# Fitting a nanobody to a DNA repair methyltransferase

The surface this nanobody covers is a patch of short helices and connecting loops on methylated-DNA--protein-cysteine methyltransferase from Alteromonadales. It mixes small alanines and exposed backbone with aromatic, polar and charged side chains.

Target sequence: MNKNEKIQYIARLIPSGKVATYGQVADLAGFPNGARMVGRALAAAPEGSQIPWHRIINSQGKISLPKDSNAYREQMERLRSEGVIITNGKIKMSEYCWHPDSATLILSIPF

Starting nanobody: QVQLQESGGGLVQPGGSLRLSCAASGTGVSFFWTGWYRQAPGKERELVASIFNGRYTYYAESVEGRFTISRDNVKNTLYLQMNSLKPEDTAMYYCRDRTTGSWGQGTQVTVSS

The predicted pose of the binder on its target:
Amino acid sequence: MNKNEKIQYIARLIPSGKVATYGQVADLAGFPNGARMVGRALAAAPEGSQIPWHRIINSQGKISLPKDSNAYREQMERLRSEGVIITNGKIKMSEYCWHPDSATLILSIPF
Amino acid sequence: QVQLQESGGGLVQPGGSLRLSCAASGTGVSFFWTGWYRQAPGKERELVASIFNGRYTYYAESVEGRFTISRDNVKNTLYLQMNSLKPEDTAMYYCRDRTTGSWGQGTQVTVSS
């Protein structure tokens, strides 16, 4: 798999009701300090790939979209339907951050 | 609901240029994750160019170096600058809001001598 595909693979593993930061997704895909690579991987995502983009948030635990935008509303609605509590665009990361076994996950990534 | 309207298509000679525009009607449009797609007769619709978070871009191999996706946050408009146009670029072009799944109605681009 290329770099974008590895990142997209990890993003698809984020469970319903959990969130991950851009940096966390990059780290789990094998690209430490690669938070910007996640943005490029999402831009390159094929049509119909079903990537749970709404579960990826910034390092501050916030939805980084303008609160009056349609994209913000869409992300909020999807997260809320999955049981994530969001207050003023912020998520309690101690409760909702995804904590996979990183060693097991990294070893499972197809080469 | 957000409505997307493409414009700027037309007939152009090979080697020519066109700039497509996608205007959003309605409130709250950000063009956060959006793209341009095209569909030639008898072919599947394909992603041509995409932008994520207003800055990360992707281009299909067939258009890289010739096409540029951009947005104007003041005008709430997504653009596709198409240079060095070829007959194989002939297609109906669509903009799409990839966060909501909304499509525009399409604008025809025809590259012919």
């Amino acid at each position: 798999m290329n770099k974008n595909e590895k990142i997209q693979y990890i993003a698809r593993l984020i469970p319903s009701g959990k969130v991950a930061t851009y940096g966390q997704v990059a780290d789990l895909a094998g690209f430490p300090n690669g938070a910007r690579m996640v943005g490029r991987a999402l831009a390159a995502a094929p049509e119909g790939s079903q990537i749970p983009w709404h579960r990826i948030i910034n390092s501050q635990g916030k939805i980084s979209l303008p609160k009056d935008s349609n994209a913000y509303r869409e992300q909020m609605e999807r997260l809320r339907s999955e049981g994530v509590i969001i207050t003023n665009g912020k998520i309690k990361m101690s409760e909702y951050c995804w904590h996979p076994d990183s060693a097991t996950l990294i070893l499972s990534i197809p080469f | 609901q957000v409505q997307l309207q493409e414009s700027g298509g037309g007939l152009v000679q090979p080697g020519g240029s066109l700039r497509l525009s996608c205007a959003a009607s309605g409130t709250g449009v950000s063009f956060f994750w959006t793209g341009w797609y095209r569909q030639a007769p008898g072919k599947e619709r394909e992603l041509v160019a995409s932008i994520f978070n207003g800055r990360y871009t992707y281009y299909a191999e067939s258009v890289e170096g010739r096409f540029t996706i951009s947005r104007d946050n003041v005008k709430n408009t997504l653009y596709l600058q198409m240079n060095s146009l070829k007959p194989e670029d002939t297609a109906m072009y669509y903009c799409r809001d990839r966060t909501t799944g909304s499509w525009g109605q399409g604008t025809q681009v025809t590259v012919s001598s």

Every structure and outcome here reflects a computer's prediction of the interface rather than an experiment. Residues are numbered sequentially along each chain, with no antibody numbering scheme. Substitutions are always in the binder, and each design is compared with the current lead, initially the starting nanobody.

## CDR3 and the target's glutamates

Q: Binder Arg96 forms a salt bridge with target Glu47. Is R96L an improvement over the current lead?

A: No, it is predicted to be on par, so the lead stays. Leucine only grazes Glu47, but binder Trp103 now rests against that glutamate and binder Arg98 gains a backbone hydrogen bond with target Pro46. These may offset the lost bridge.

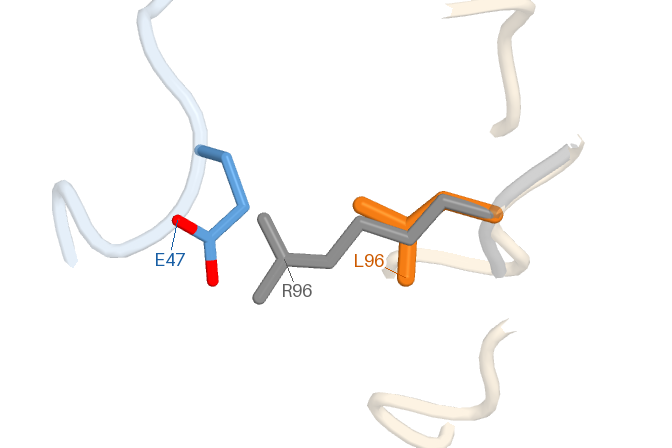
R96L near target Glu47, with the old binder overlaid on the new pose, the old side chain in gray, the new in orange and target residues in blue. In every panel, a dashed line is a polar contact in that particular model; the text counts only contacts that most of the models share.

Q: Binder Thr99 lies against target Trp53 and Ala71, with a backbone hydrogen bond to target Arg78. Is T99R harmful or helpful?

A: Neither; the prediction is roughly neutral, and the lead is unchanged. Arginine keeps the packing and adds a salt bridge to target Glu74. The Arg78 bond and some packing elsewhere disappear, perhaps cancelling the gain.

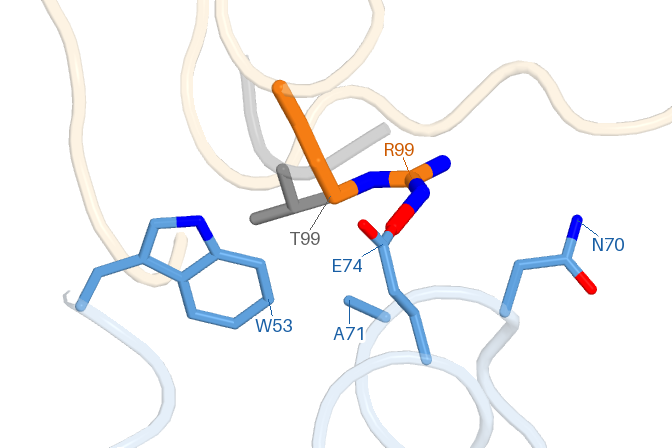
T99R with target Trp53, Asn70, Ala71 and Glu74.

## CDR2 and the helix around target Ala43

Q: Binder Ser50 touches target Ala43 and hydrogen-bonds to its backbone. Would you keep S50I or drop it?

A: Drop it; predicted binding suffers badly. No reliable pose emerges. Isoleucine branches right beside the backbone, which may be awkward so close to the target helix.

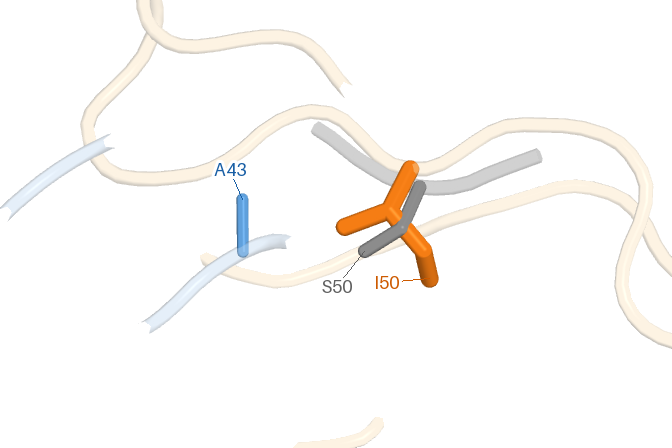
S50I beside target Ala43.

Q: Binder Phe52 covers target Tyr22, Gly39, Leu42 and Ala43, while binder Arg98 hydrogen-bonds to the backbone of target Ala43 and Ala45. Is F52I with R98V an improvement?

A: No, it is a large predicted step backward, and the complex cannot be placed with confidence. A broad ring and a hydrogen-bond donor vanish together, so neither substitution can be blamed individually.

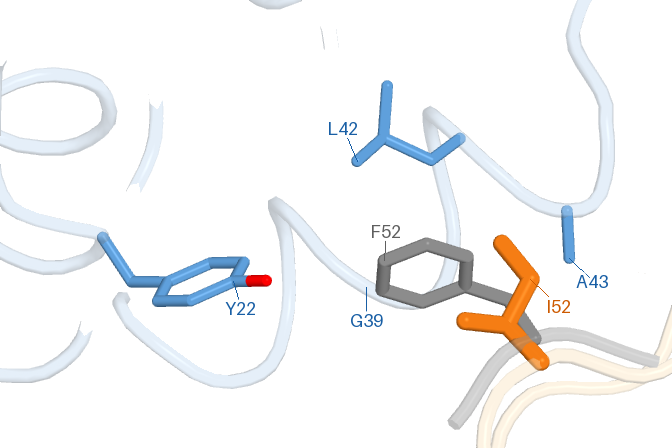
F52I, overlaid on the earlier design's pose, with target Tyr22, Gly39, Leu42 and Ala43.

Q: Is S50M, replacing the binder serine that bonds to target Ala43, harmful or helpful?

A: Helpful in the prediction, and this design becomes the current lead. Methionine packs against Ala43 without the hydrogen bond. Binder Phe52 now reaches target Trp53, binder Asn53 bonds to target Tyr22, and binder Leu47 meets target Ala44, although binder Trp33 leaves target Leu42. A flexible, unbranched side chain probably fits where isoleucine cannot.

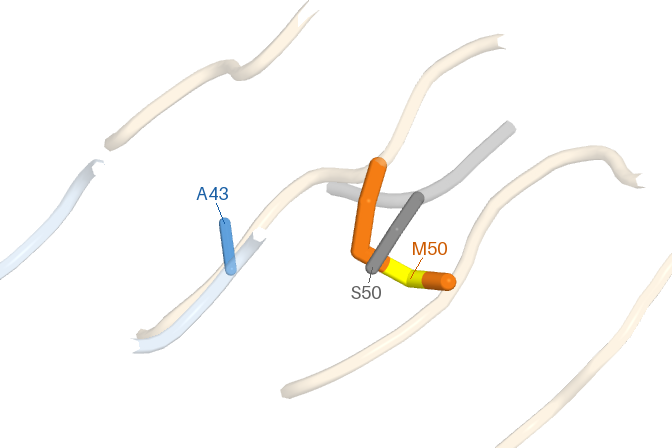
S50M beside target Ala43.

Q: Binder Tyr56 rests on target Tyr22, Arg36 and Gly39. Would you keep Y56H or drop it?

A: Drop it; modelled binding falls sharply. Histidine retains only Gly39. Its smaller, more polar ring seems unable to span this stretch.

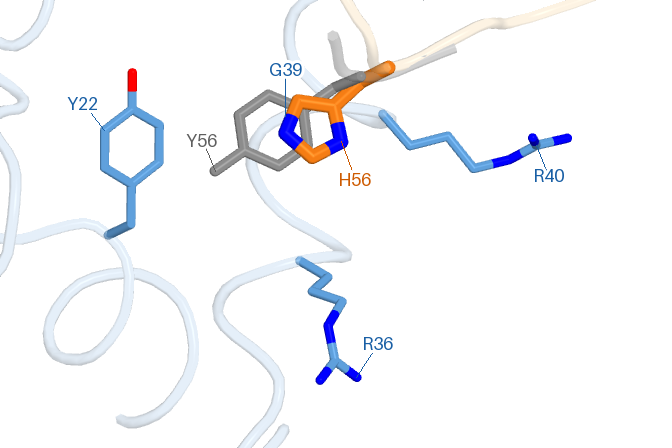
Y56H with target Tyr22, Arg36, Gly39 and Arg40.

## Around target Glu47, Leu65 and Ala71

Q: Binder Phe32 contacts target Trp53, Leu65 and Ala71. Binder Arg98 now pairs with target Glu47 and bonds to the backbone of target Ala45 and Pro46. Is F32W with R98W an improvement?

A: No, the prediction is a major step backward, with no dependable pose. Added bulk or the loss of arginine's polar bonds could be responsible; the pair does not separate them.

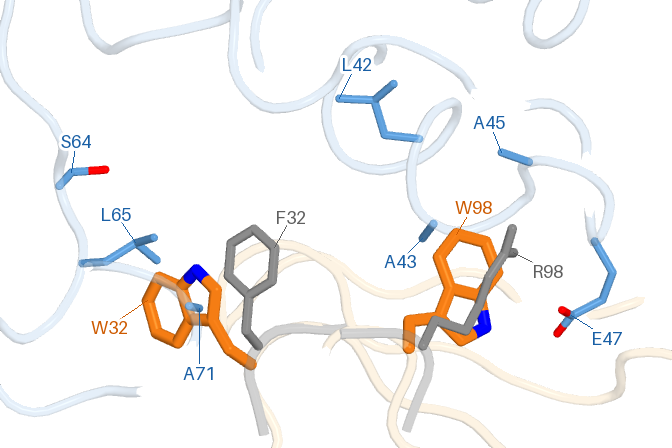
R98W and F32W, overlaid on the earlier design's pose, with target Leu42, Ala43, Ala45, Glu47, Ser64, Leu65 and Ala71.

Q: Binder Arg96 still bridges to target Glu47. Is R96S harmful or helpful?

A: Very harmful, as predicted: the binder finds no convincing placement. Charge alone is a doubtful explanation, since leucine is tolerated in the starting nanobody. Serine may be too small, or the Met50 lead may rely more on arginine.

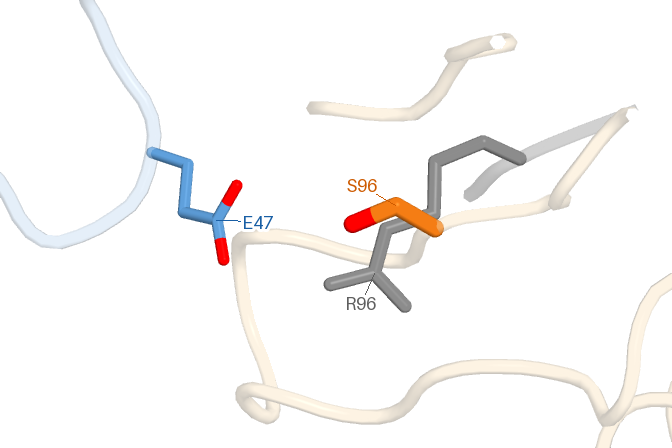
R96S near target Glu47.

Q: Binder Arg98 holds target Glu47 and the backbone of target Ala45 and Pro46. Would you keep R98Y or drop it?

A: Drop it; expected binding suffers greatly, and the pose becomes uncertain. Arginine can donate several hydrogen bonds while pairing with an acid, a combination tyrosine probably cannot replace.

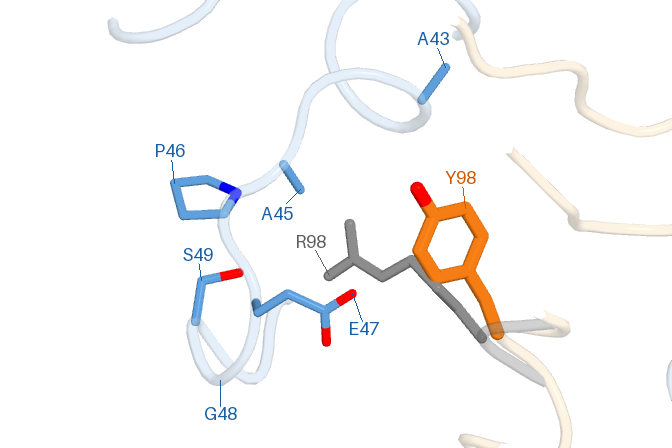
R98Y, overlaid on the earlier design's pose, with target Ala43, Ala45, Pro46, Glu47, Gly48 and Ser49.

Q: Binder Asn53 hydrogen-bonds to target Tyr22. Is N53V an improvement?

A: No, it is a predicted step backward. Valine touches target Leu65 instead, and that nonpolar contact apparently does not repay the lost hydrogen bond.

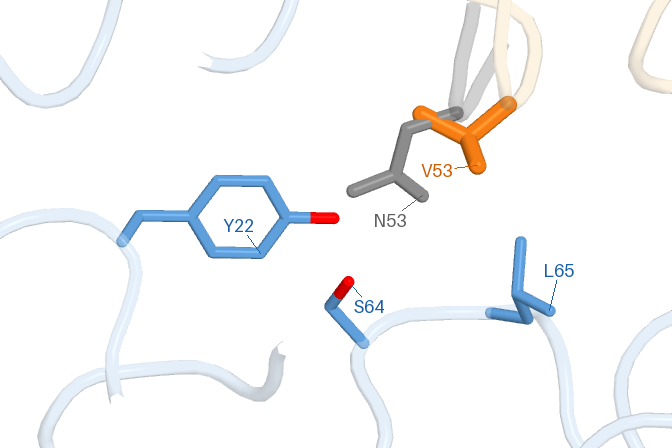
N53V with target Tyr22, Ser64 and Leu65.

Q: Binder Thr99 touches target Ala71, while binder Gly101 has no consistent partner. Is T99V with G101N harmful or helpful?

A: Neither; the pair is computed to be roughly neutral and is not carried forward. Valine contacts target Ala71 and Glu74, and asparagine stays unengaged. Both substitutions may matter little, or their effects may cancel.

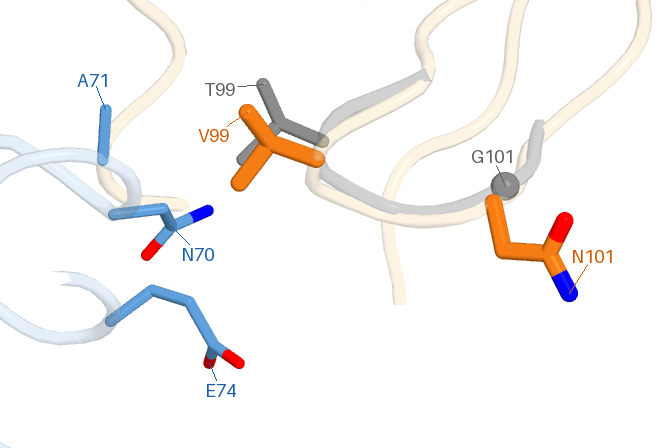
T99V and G101N with target Asn70, Ala71 and Glu74.

Q: Binder Arg96 pairs its positive charge with target Glu47. Would you keep R96K or drop it?

A: Drop it; predicted binding is much poorer. Lysine still forms the salt bridge, so the contacts do not explain the decline. Arginine's flat, branched tip may matter in this lead, even though the starting nanobody accepts leucine.

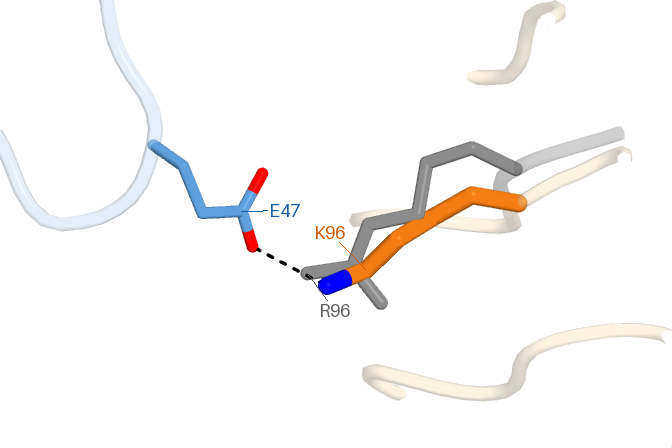
R96K near target Glu47.

Q: Binder Phe32 nestles against target Trp53, Leu65 and Ala71. Is F32L an improvement?

A: No, it is a step backward in the prediction. Leucine reaches the same partners but may fill the space less fully than a ring. Elsewhere, binder Trp33 regains target Leu42 while binder Leu47 loses target Ala44.

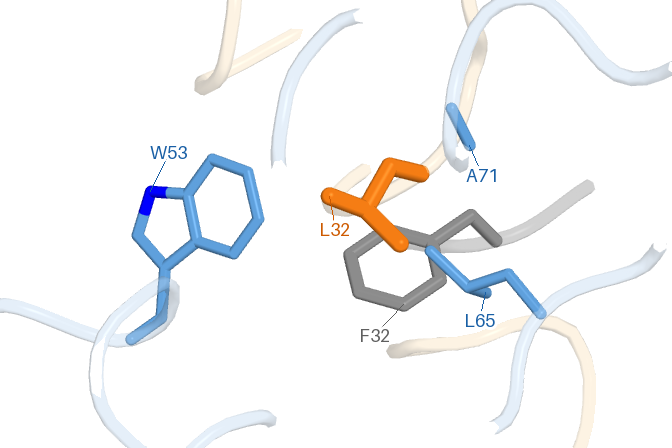
F32L with target Trp53, Leu65 and Ala71.

## CDR1, CDR2 and the rim of the site

Q: Binder Thr57 only brushes target Arg40. Is T57A harmful or helpful?

A: Helpful, according to the prediction, and it joins Met50 in the current lead. Alanine is just as peripheral, and binder Tyr58 loses its contact with target Ala43. The contacts offer no explanation for the gain.

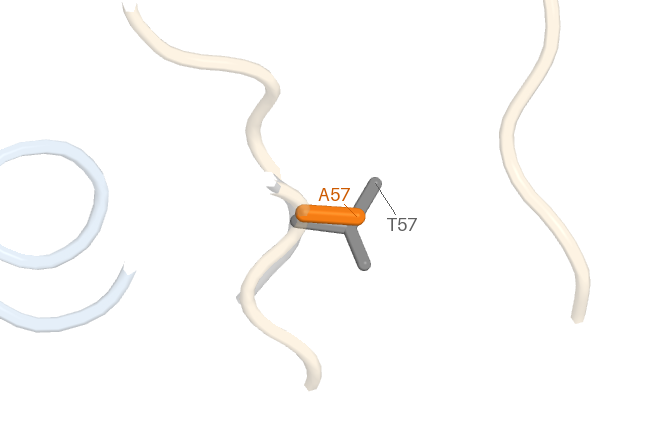
T57A, with no target residue close enough to be drawn.

Q: Binder Phe32 sits on target Trp53, Leu65 and Ala71, and binder Met50 on target Ala43. Would you keep F32L with M50S or drop it?

A: Drop it; modelled binding suffers severely. Leucine misses Ala71, and serine restores its backbone bond to Ala43. Binder Asn53 loses target Tyr22, and binder Arg98 loses target Glu47. Earlier comparisons favor both phenylalanine and methionine, so both substitutions probably contribute.

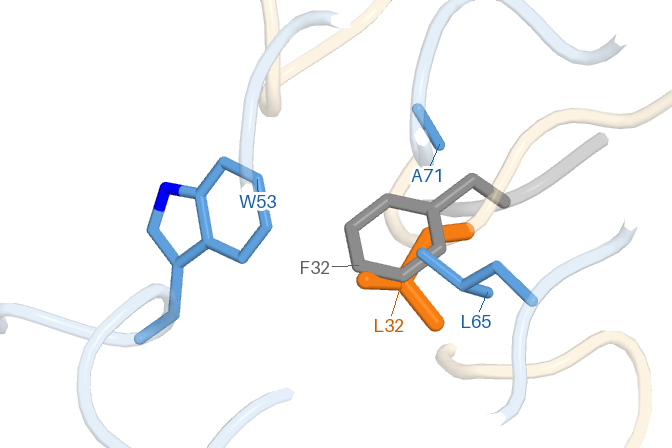
F32L with target Trp53, Leu65 and Ala71.

Q: Binder Gly28 skims target Ser69 and Asn70, while binder Met50 rests on target Ala43. Is G28V with M50S an improvement?

A: No, it is a large predicted step backward. Valine packs against target Asp68 and Ser69 and makes a backbone bond with Asn70, while serine bonds to Ala43. However, binder Phe52 loses target Trp53 and binder Asn53 loses target Tyr22. Both contacts arrived with methionine, which makes M50S a suspect, but G28V is not tested alone.

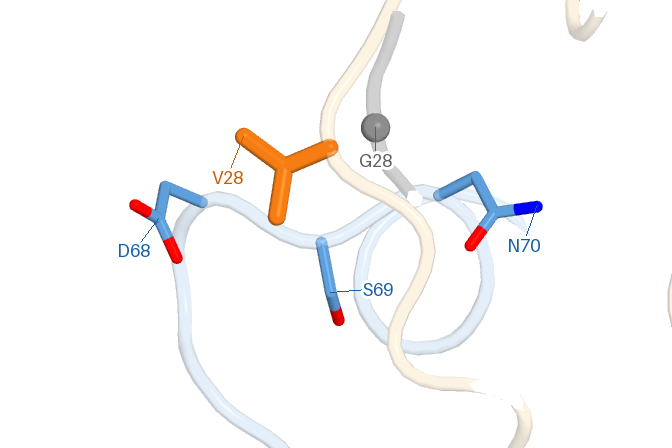
G28V with target Asp68, Ser69 and Asn70.

Q: Binder Phe52 spans target Tyr22, Leu42, Ala43 and Trp53. Is F52V harmful or helpful?

A: Strongly harmful in the prediction, leaving no trustworthy pose. Valine probably cannot cover this broad nonpolar patch, which also fits the earlier result for the pair containing F52I.

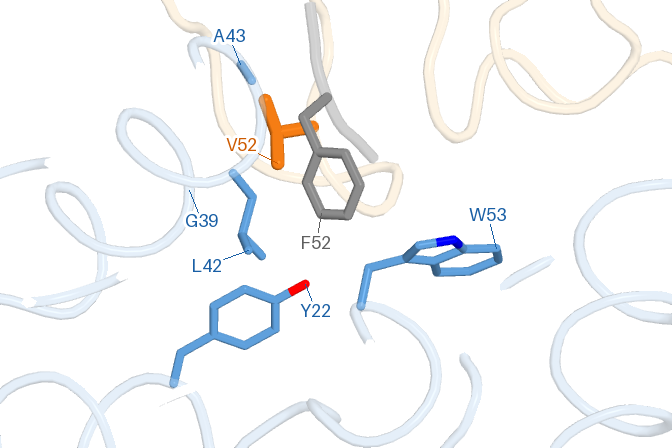
F52V with target Tyr22, Gly39, Leu42, Ala43 and Trp53.

Q: Binder Ser30 lightly touches target Ser69 and Ala71, and binder Thr99 now has no stable contact. Would you keep S30H with T99V or drop it?

A: Keep it; predicted binding improves, and this design becomes the current lead. Histidine lies against target Pro66 and Ser69, and valine against target Asn70 and Ala71. Together they plausibly fill out the rim, though neither is tested alone.

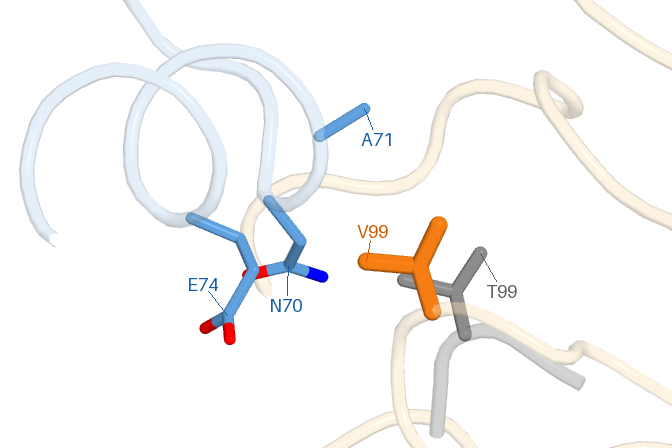
T99V with target Asn70, Ala71 and Glu74.

Q: Binder Trp33 packs against target Ala45 and Trp53. Is W33F an improvement?

A: No, it is a computed step backward. Phenylalanine keeps Trp53 but trades Ala45 for target Leu42. Binder Gly28, Val99 and Thr100 all lose contacts with target Asn70, suggesting that the larger ring helps position the neighboring loops.

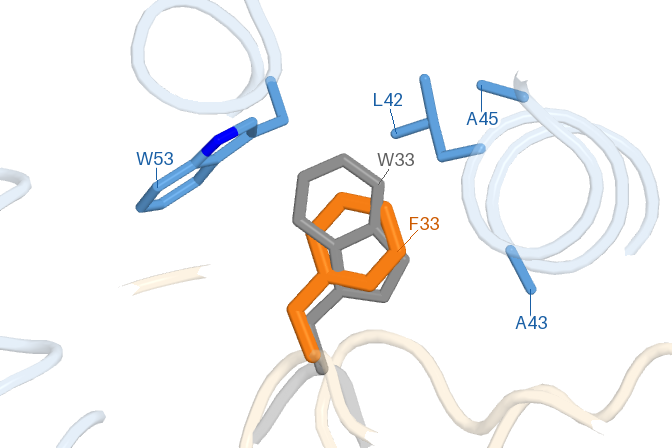
W33F with target Leu42, Ala43, Ala45 and Trp53.

## The whole interface

The best design overall carries S30H, S50M, T57A and T99V. It is predicted to bind far better than the starting nanobody, with a confidently modelled interface.

Final nanobody: QVQLQESGGGLVQPGGSLRLSCAASGTGVHFFWTGWYRQAPGKERELVAMIFNGRYAYYAESVEGRFTISRDNVKNTLYLQMNSLKPEDTAMYYCRDRVTGSWGQGTQVTVSS

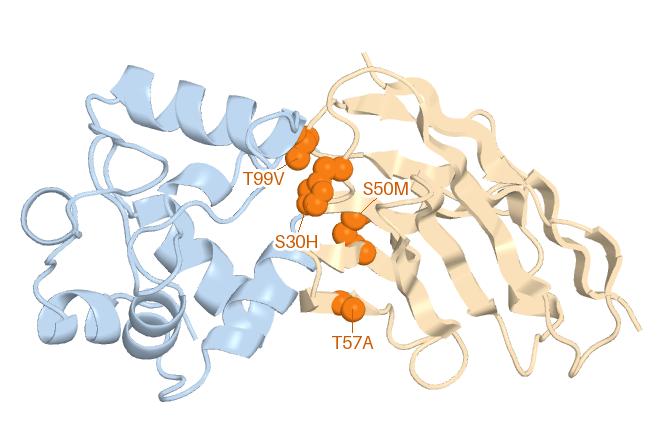
The final complex, with the target in pale blue, the binder in pale orange and side chains that differ from the start as orange spheres.

The predictions favor an aromatic core. Binder Phe32, Trp33 and Phe52 surround target Trp53, while binder Tyr56 spans target Tyr22, Arg36 and Gly39. Over target Ala43 they prefer flexible methionine at binder position 50 to serine or branched isoleucine.

Among polar contacts, they favor binder Asn53 for target Tyr22 and binder Arg98 for target Glu47 and the backbone just before it. Arginine is also the safest choice at binder position 96, although charge alone does not explain why. At the rim, they support binder His30 and Val99 as a pair against target Pro66 and Ser69 through Ala71, and binder Ala57 for reasons the contacts leave open.

The predictions argue against shrinking the core rings, replacing binder Arg98 with an aromatic residue, or putting serine or lysine at binder position 96. They also caution against trusting a salt bridge by itself, since adding or preserving one need not improve predicted binding.